Variants of a minibinder against an archaeal nucleotidyltransferase domain-containing protein

The target was a nucleotidyltransferase domain-containing protein from Candidatus Bathyarchaeota archaeon.

Target sequence: MLSEIYIEREVKRYLKSLPVRIDFAILFGSTVYGERLRDSDIDLIVVSDDFEGMPFEKRMLILQKYWRHNVPLEAFGFTCREFEVLKYKSIVIQEAMEKGKRILVKKPKQV

Starting minibinder, 79 residues: GRPTDAEAIELYDRMYGPIRAGFATASPGRSLDEQAGILSGLHRRYMRELEDEVRARIPDKVEARDTVARARQAVLDRL

Predicted structure:
């Protein structure tokens, strides 16, 4: 059985591997809210202003391309502005904000 | 027999076209949350169908899911 702490660490590694700069992410769904079955999907909201101007299907492809685990990923990519709108309009986003695990990804220092 | 990775890649590639076509048809005029939900629903539906087709040939659930994951990655790497 995978622990939430292990899943969070693997999600952070994944987020750092993405070709977009991550403002933040939210791990949500059964992984966070209840008992996790071994084969349950990982549910993730990814917020990045680098999605600006990018169609949703391309965002999905990017998010899926860099996922290297055998557990299925359900990931949704939004800009910060899109997320600000959705947090007042989407029950799914509101539940993720209330019950989900916010994940911050620090950028590497530039030398 | 079990599908080869090449057969699984072909199955995945055939499904991604319908996902994009279905999204293009259903998404116009929709709000952002509706568009995200439509795309997520199409993706889940077609991933389930792909896994079911692979599982008909590979009874072990973990092996079948691993095969689908490799096929997805191979298709995505070409994009």
């Amino acid at each position: 059985m995978l622990s939430e702490i292990y899943i969070e660490r693997e999600v952070k590694r994944y987020l750092k591997s993405l070709p977009v700069r991550i403002d933040f992410a939210i791990l949500f769904g059964s992984t966070v809210y209840g008992e996790r079955l071994r084969d349950s999907d990982i549910d993730l909201i990814v917020v990045s202003d680098d999605f600006e101007g990018m169609p949703f299907e391309k965002r999905m492809l990017i998010l899926q391309k860099y996922w290297r685990h055998n557990v299925p990923l359900e990931a949704f990519g939004f800009t910060c502005r899109e997320f600000e709108v959705l947090k007042y309009k989407s029950i799914v986003i509101q539940e993720a904000m209330e019950k989900g695990k916010r994940i911050l990804v620090k950028k590497p220092k530039q030398v | 027999g079990r599908p080869t990775d090449a057969e699984a890649i072909e199955l995945y590639d055939r499904m991604y076209g319908p996902i994009r076509a279905g999204f293009a048809t259903a998404s116009p005029g929709r709000s952002l949350d509706e568009q995200a939900g439509i795309l997520s629903g199409l993706h889940r539906r077609y991933m389930r169908e792909l896994e079911d087709e692979v599982r008909a040939r590979i009874p072990d659930k973990v092996e079948a899911r691993d095969t689908v994951a490799r096929a997805r990655q191979a298709v995505l790497d070409r994009l």

All structures were computer models, and every effect on binding was predicted from them rather than measured.

The first candidate carried Leu79Asn, at the binder's C-terminus, and its predicted effect was negative. The leucine had rested against target Leu61, whereas the asparagine variant could not be placed with confidence. A polar amide was probably a poor partner for that greasy side chain. The starting design remained the parent, the best design so far, on which the next edit was made.

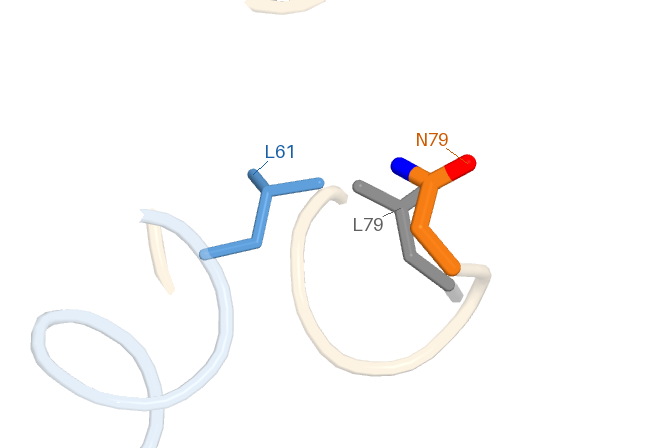
Binder edit Leu79Asn is shown near target Leu61, with the old side chain in gray, the new one in orange and the target in blue. These views use one predicted model apiece and draw its polar contacts as dashes; some don't hold up in repeat predictions, and the text doesn't count them.

Leu32Pro, in the binder's second helix, underperformed in silico. Leu32 had touched target Phe56, Glu82 and Leu86, and with proline no reliable binding mode emerged. Proline has less reach and cannot donate a backbone hydrogen bond, so both packing and helix shape may have suffered.

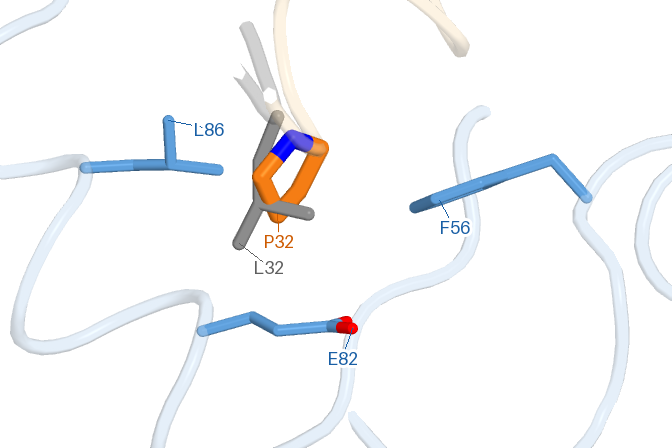
Leu32Pro is shown with target Phe56, Glu82 and Leu86.

One residue along, Asp33His was predicted to be harmful. The aspartate had sat against target Leu86, while the histidine variant's position on the target was uncertain. The added bulk or the lost charge could have been responsible.

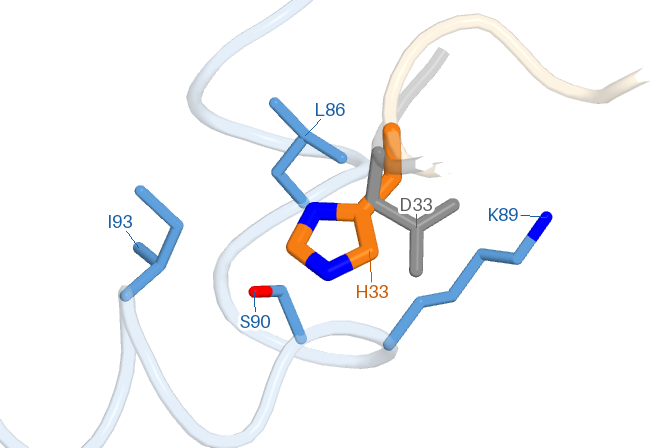
Asp33His is overlaid on the parent's pose, beside target Leu86, Lys89, Ser90 and Ile93.

In the first helix, Tyr16Lys had a negative predicted effect. The tyrosine had covered target Met60 and Leu61, and the lysine variant gave no dependable complex. A charge presumably suited this nonpolar patch poorly, and the parent stayed as it was.

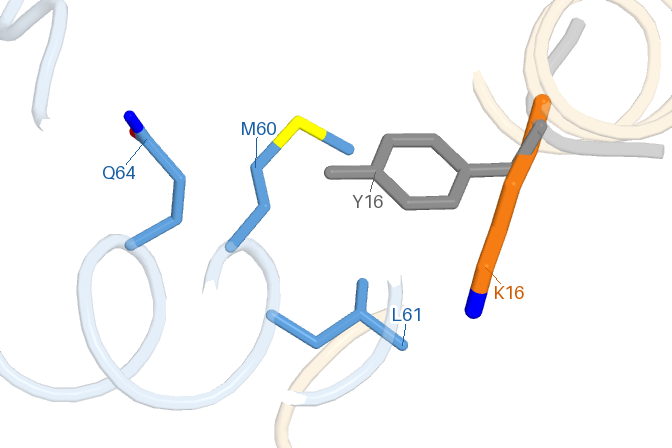
Tyr16Lys is shown with target Met60, Leu61 and Gln64.

Lys61Leu, in the third helix, outperformed the parent in silico by a wide margin. The lysine had made no lasting contact, and the leucine only grazed target Arg38 and Asp39. Elsewhere, binder Arg72 gained a hydrogen bond to the backbone of target His69, while binder Arg65 lost its salt bridge to target Asp39. These contacts hardly explained so large a gain, although removing a positive charge near target Arg38 may have helped. This candidate became the parent.

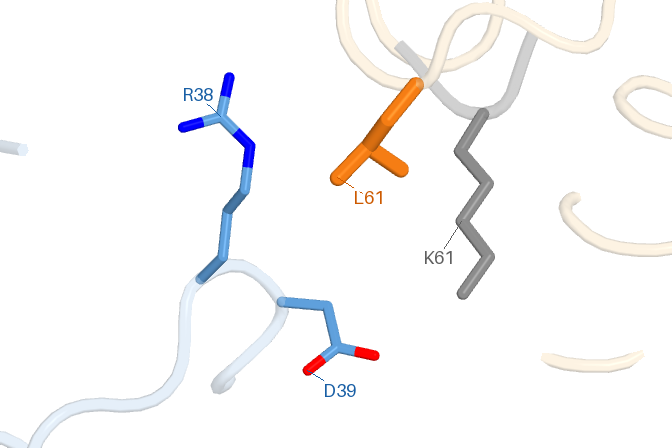
Lys61Leu is shown beside target Arg38 and Asp39.

Leu39Trp, in the second helix, was predicted to be advantageous. The leucine had met target Phe56 and Met60, whereas the tryptophan spread across Glu57, Met60 and Leu61, suggesting that a broad ring covered this target helix better. Binder Arg20 also gained a salt bridge to target Glu57, though binder Leu32, Ala36 and His43 each gave up some packing. The edit was carried forward.

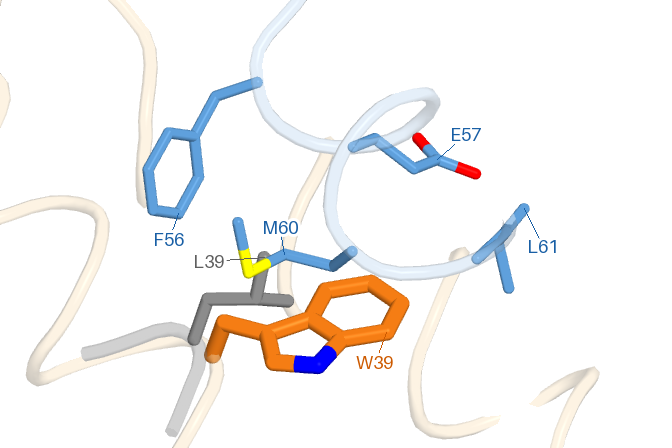
Leu39Trp is shown with target Phe56, Glu57, Met60 and Leu61.

The next candidate, Gln73Met in the third helix, underperformed in silico. The glutamine had hydrogen-bonded to target Arg68 and to the backbone of target Lys65. Methionine still lay against Arg68 but made neither bond, which suggested that this site favored a polar tip.

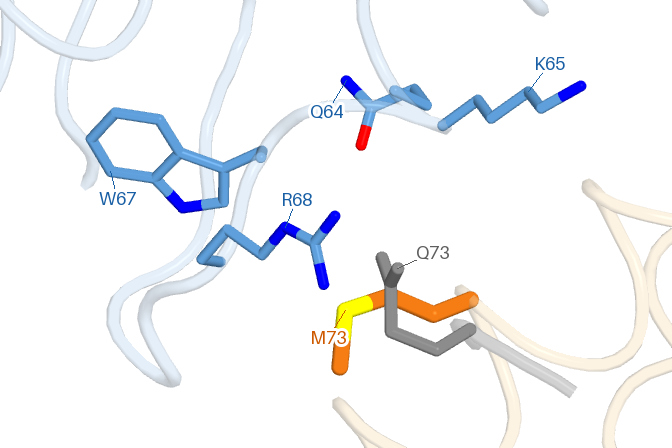
Gln73Met is shown with target Gln64, Lys65, Trp67 and Arg68.

For Arg65Lys, in the same helix, the predicted effect was negative. The arginine had hydrogen-bonded to the backbone of target Asp39 and nestled against Asp39, Asn70 and Pro72. Lysine kept only the Asn70 contact, although binder Arg44 now reached target Asp41. Since the charge was unchanged, arginine's length and flat, hydrogen-bonding end were probably what mattered between these target loops.

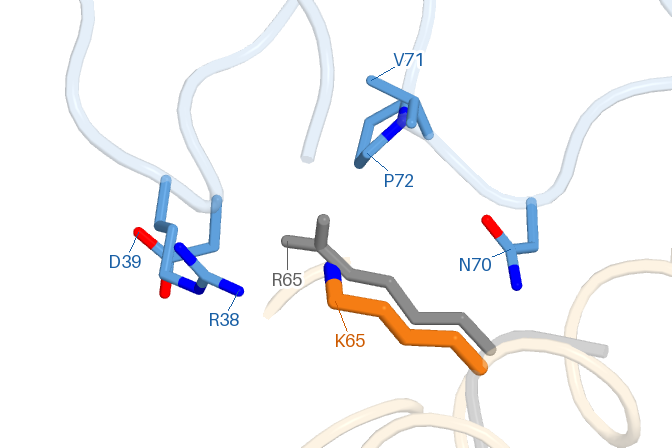
Arg65Lys is shown among target Arg38, Asp39, Asn70, Val71 and Pro72.

Ala36Met in the second helix and Arg65Asn in the third came together, and the pair was predicted to be severely damaging. Ala36 had touched target Phe56 and Phe76, while methionine reached Phe76, Phe78, Val92 and Ile93. Asparagine, like lysine before it, kept target Asn70 but lost Asp39 and Pro72. Among other shifts, target Glu74 lost its hydrogen bond to binder His43 and gained a salt bridge to binder Arg44. Losing Arg65 was a plausible cause, but neither edit was tested alone, and neither was kept.

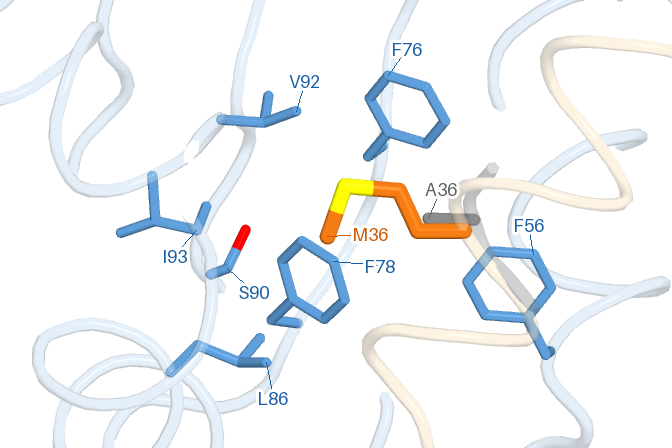
Ala36Met is shown with target Phe56, Phe76, Phe78, Val92 and Ile93.

Arg72Phe, in the third helix, underperformed badly in silico. The arginine had hydrogen-bonded to the backbone of target Trp67 and His69, and the phenylalanine variant found no trustworthy placement. A phenyl ring has no donors for backbone carbonyls, which probably left this target loop without an anchor.

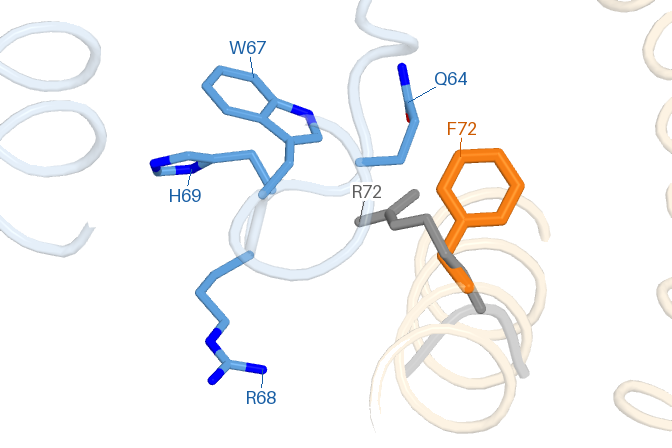
Arg72Phe is overlaid on the parent's pose, near target Gln64, Trp67, Arg68 and His69.

Back in the first helix, Phe23Lys was predicted to be very harmful. The ring had leaned on target Phe56 and Glu57, whereas lysine held no consistent contact. Target Glu57 also parted from binder Arg20 and Trp39 and hydrogen-bonded to binder Thr25 instead. Those new bonds apparently could not replace the aromatic packing and the salt bridge.

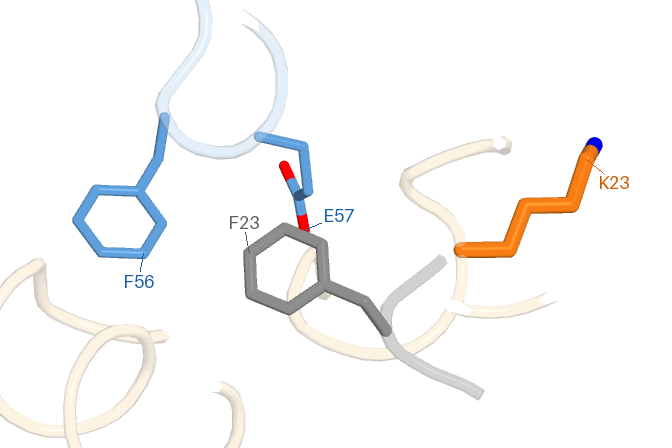
Phe23Lys is shown beside target Phe56 and Glu57.

Tyr16Leu, also in the first helix, had a positive predicted effect. In this parent the tyrosine lay against target Leu61. The leucine only brushed that residue, and binder Leu79 lost touch with it, so the contacts did not explain the gain. Taken with the earlier lysine, the result hinted that a compact nonpolar side chain suited the position. The edit joined Lys61Leu and Leu39Trp in the parent.

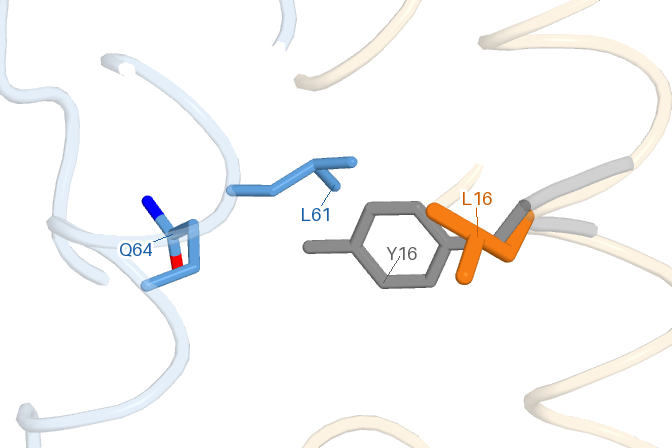
Tyr16Leu is shown with target Leu61 and Gln64.

With Trp39Arg, in the second helix, the predicted effect was strongly negative. Tryptophan had covered target Glu57, Met60 and Leu61, and the arginine variant had no well-defined binding mode. Although arginine could in principle pair with Glu57, this spot seemed to need the nonpolar surface that leucine and tryptophan had supplied.

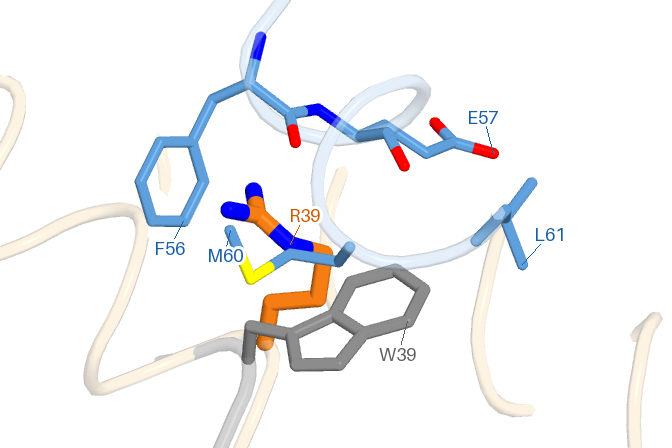
Trp39Arg is overlaid on the parent's pose, with target Phe56, Glu57, Met60 and Leu61.

Ala69Gly, in the third helix, was predicted to be tolerated, leaving the candidate about level with the parent. The alanine's methyl group had touched target Asn70, and glycine made no persistent contact, so that touch probably contributed little. The parent kept its alanine.

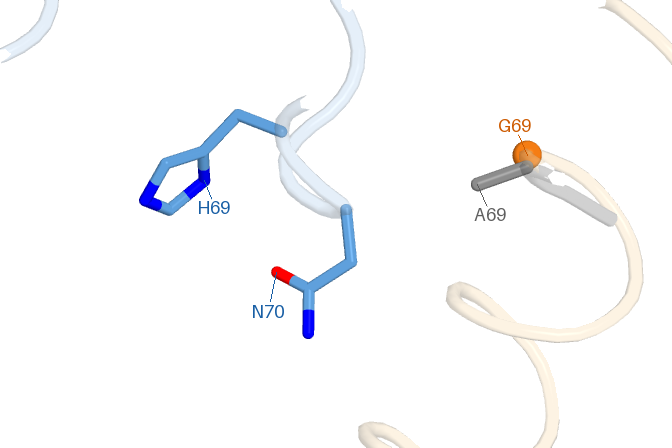
Ala69Gly is shown near target His69 and Asn70.

A candidate combining Asp33Trp and His43Ile, both in the second helix, greatly underperformed in silico. Asp33 had touched target Leu86 and hydrogen-bonded to Ser90, while tryptophan pressed against Phe76, Phe78, Ser90, Val92 and Ile93. Binder His43 had hydrogen-bonded to target Glu74, while isoleucine met Met60 and Leu61. The binder shifted on the target, and its Arg44 lost a salt bridge to target Asp43. The added nonpolar contact may have come at the cost of the overall fit, but the blame could not be divided between the edits.

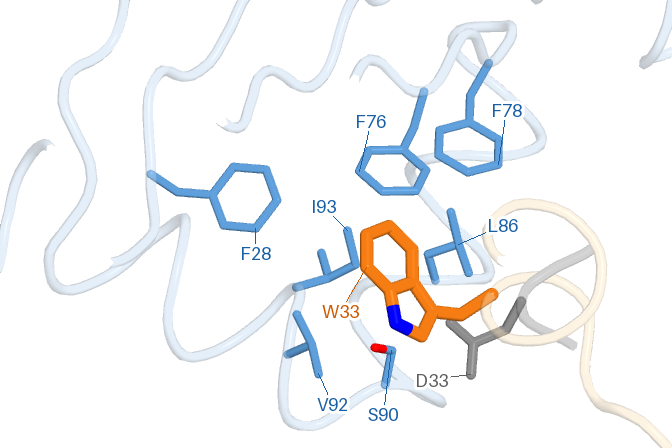
Asp33Trp is shown with target Phe76, Phe78, Leu86, Ser90, Val92 and Ile93.

Ala69His, in the third helix, was predicted to be highly damaging. Where alanine had met only target Asn70, the histidine touched target Arg68, His69 and Asn70 and hydrogen-bonded to that loop's backbone. Binder Ser40 and Arg72 gained hydrogen bonds too, so the contacts did not account for the loss. Given that glycine was tolerated, crowding by the larger ring was one possibility.

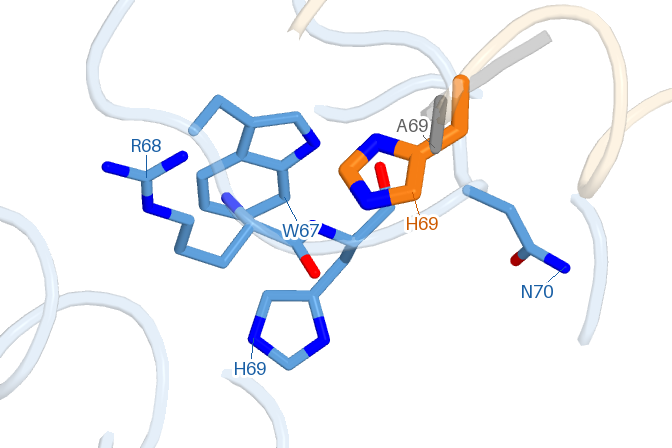
Ala69His is shown beside target Trp67, Arg68, His69 and Asn70.

Together, Ala36Tyr and Arg44Trp in the second helix had a negative predicted effect. Tyrosine kept alanine's contacts with target Phe56 and Phe76 and added Phe78. Binder Arg44 had formed salt bridges with target Asp41 and Asp43 and lain along Glu74, whereas tryptophan merely skimmed Glu74. Leaving that acidic patch without a positive partner was a likely cost, though the tyrosine's share was unknown.

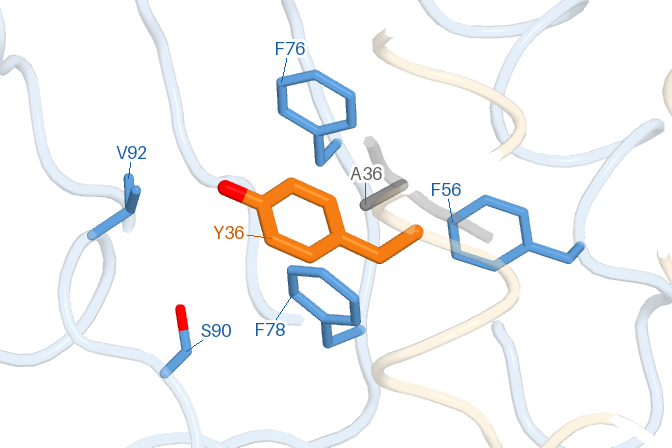
Ala36Tyr is shown with target Phe56, Phe76, Phe78, Ser90 and Val92.

Ala36Met in the second helix, paired with Gln73Glu in the third, outperformed the parent in silico. Methionine kept alanine's contact with target Phe76 and traded Phe56 for Phe78 and Val92, while binder Trp39 picked up target Phe56. In this parent Gln73 only rested against target Arg68, and glutamate added a salt bridge to it. Fuller nonpolar packing and the new charge pair could each have helped, but no candidate separated them. Both edits were kept.

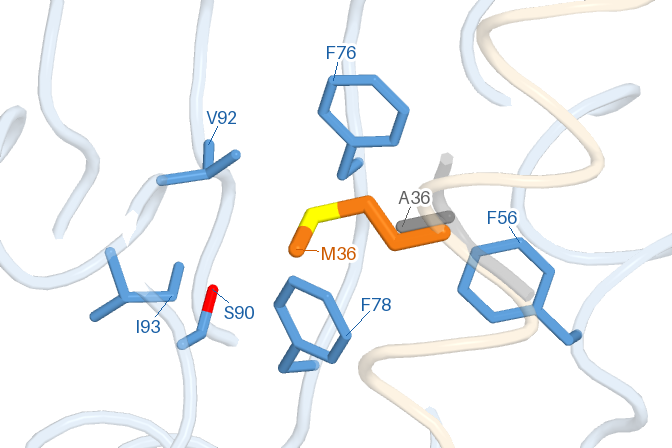
Ala36Met is shown among target Phe56, Phe76, Phe78, Ser90, Val92 and Ile93.

That candidate was the best overall. It carried Tyr16Leu, Ala36Met, Leu39Trp, Lys61Leu and Gln73Glu, had a confidently modelled interface, and far outperformed the starting design in silico.

Final sequence: GRPTDAEAIELYDRMLGPIRAGFATASPGRSLDEQMGIWSGLHRRYMRELEDEVRARIPDLVEARDTVARAREAVLDRL

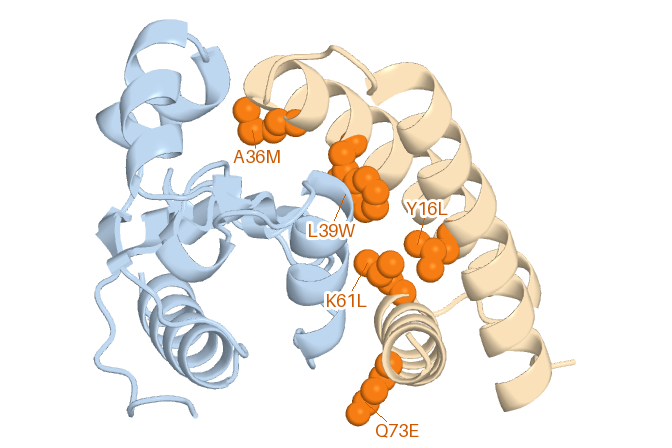
The final complex is shown with the target in pale blue, the binder in pale orange and the side chains that differ from the start as orange spheres.

The predictions favored a binder with a nonpolar center and well-matched polar edges. In the center, they favored aromatic rings at binder positions 23 and 39, over the target helix bearing Phe56, Glu57, Met60 and Leu61. Beside these, the best design set Leu32 against target Phe78 and Glu82, and Met36 against target Phe76, Phe78 and Val92, although the methionine was only judged in pairs. Leucine was also preferred at binder positions 16 and 61, despite little direct contact.

At the edges, the predictions favored arginine at binder positions 65 and 72, where it could hydrogen-bond to the backbone of the target's loops. Less certainly, because the evidence came from paired edits, they supported binder Arg44 facing target Asp41 and Asp43, binder His43 facing target Glu74, and binder Glu73 facing target Arg68. Binder position 33 fared best with its small aspartate, near target Ser90, and position 69 with alanine or glycine.

The predictions disfavored positive charges at binder positions 16, 23 and 39, proline at 32, bulky rings at 33 and 69, methionine at 73 and asparagine at 79. Extra contacts alone were no guarantee of better predicted binding, particularly when a candidate gave up a polar anchor along the way.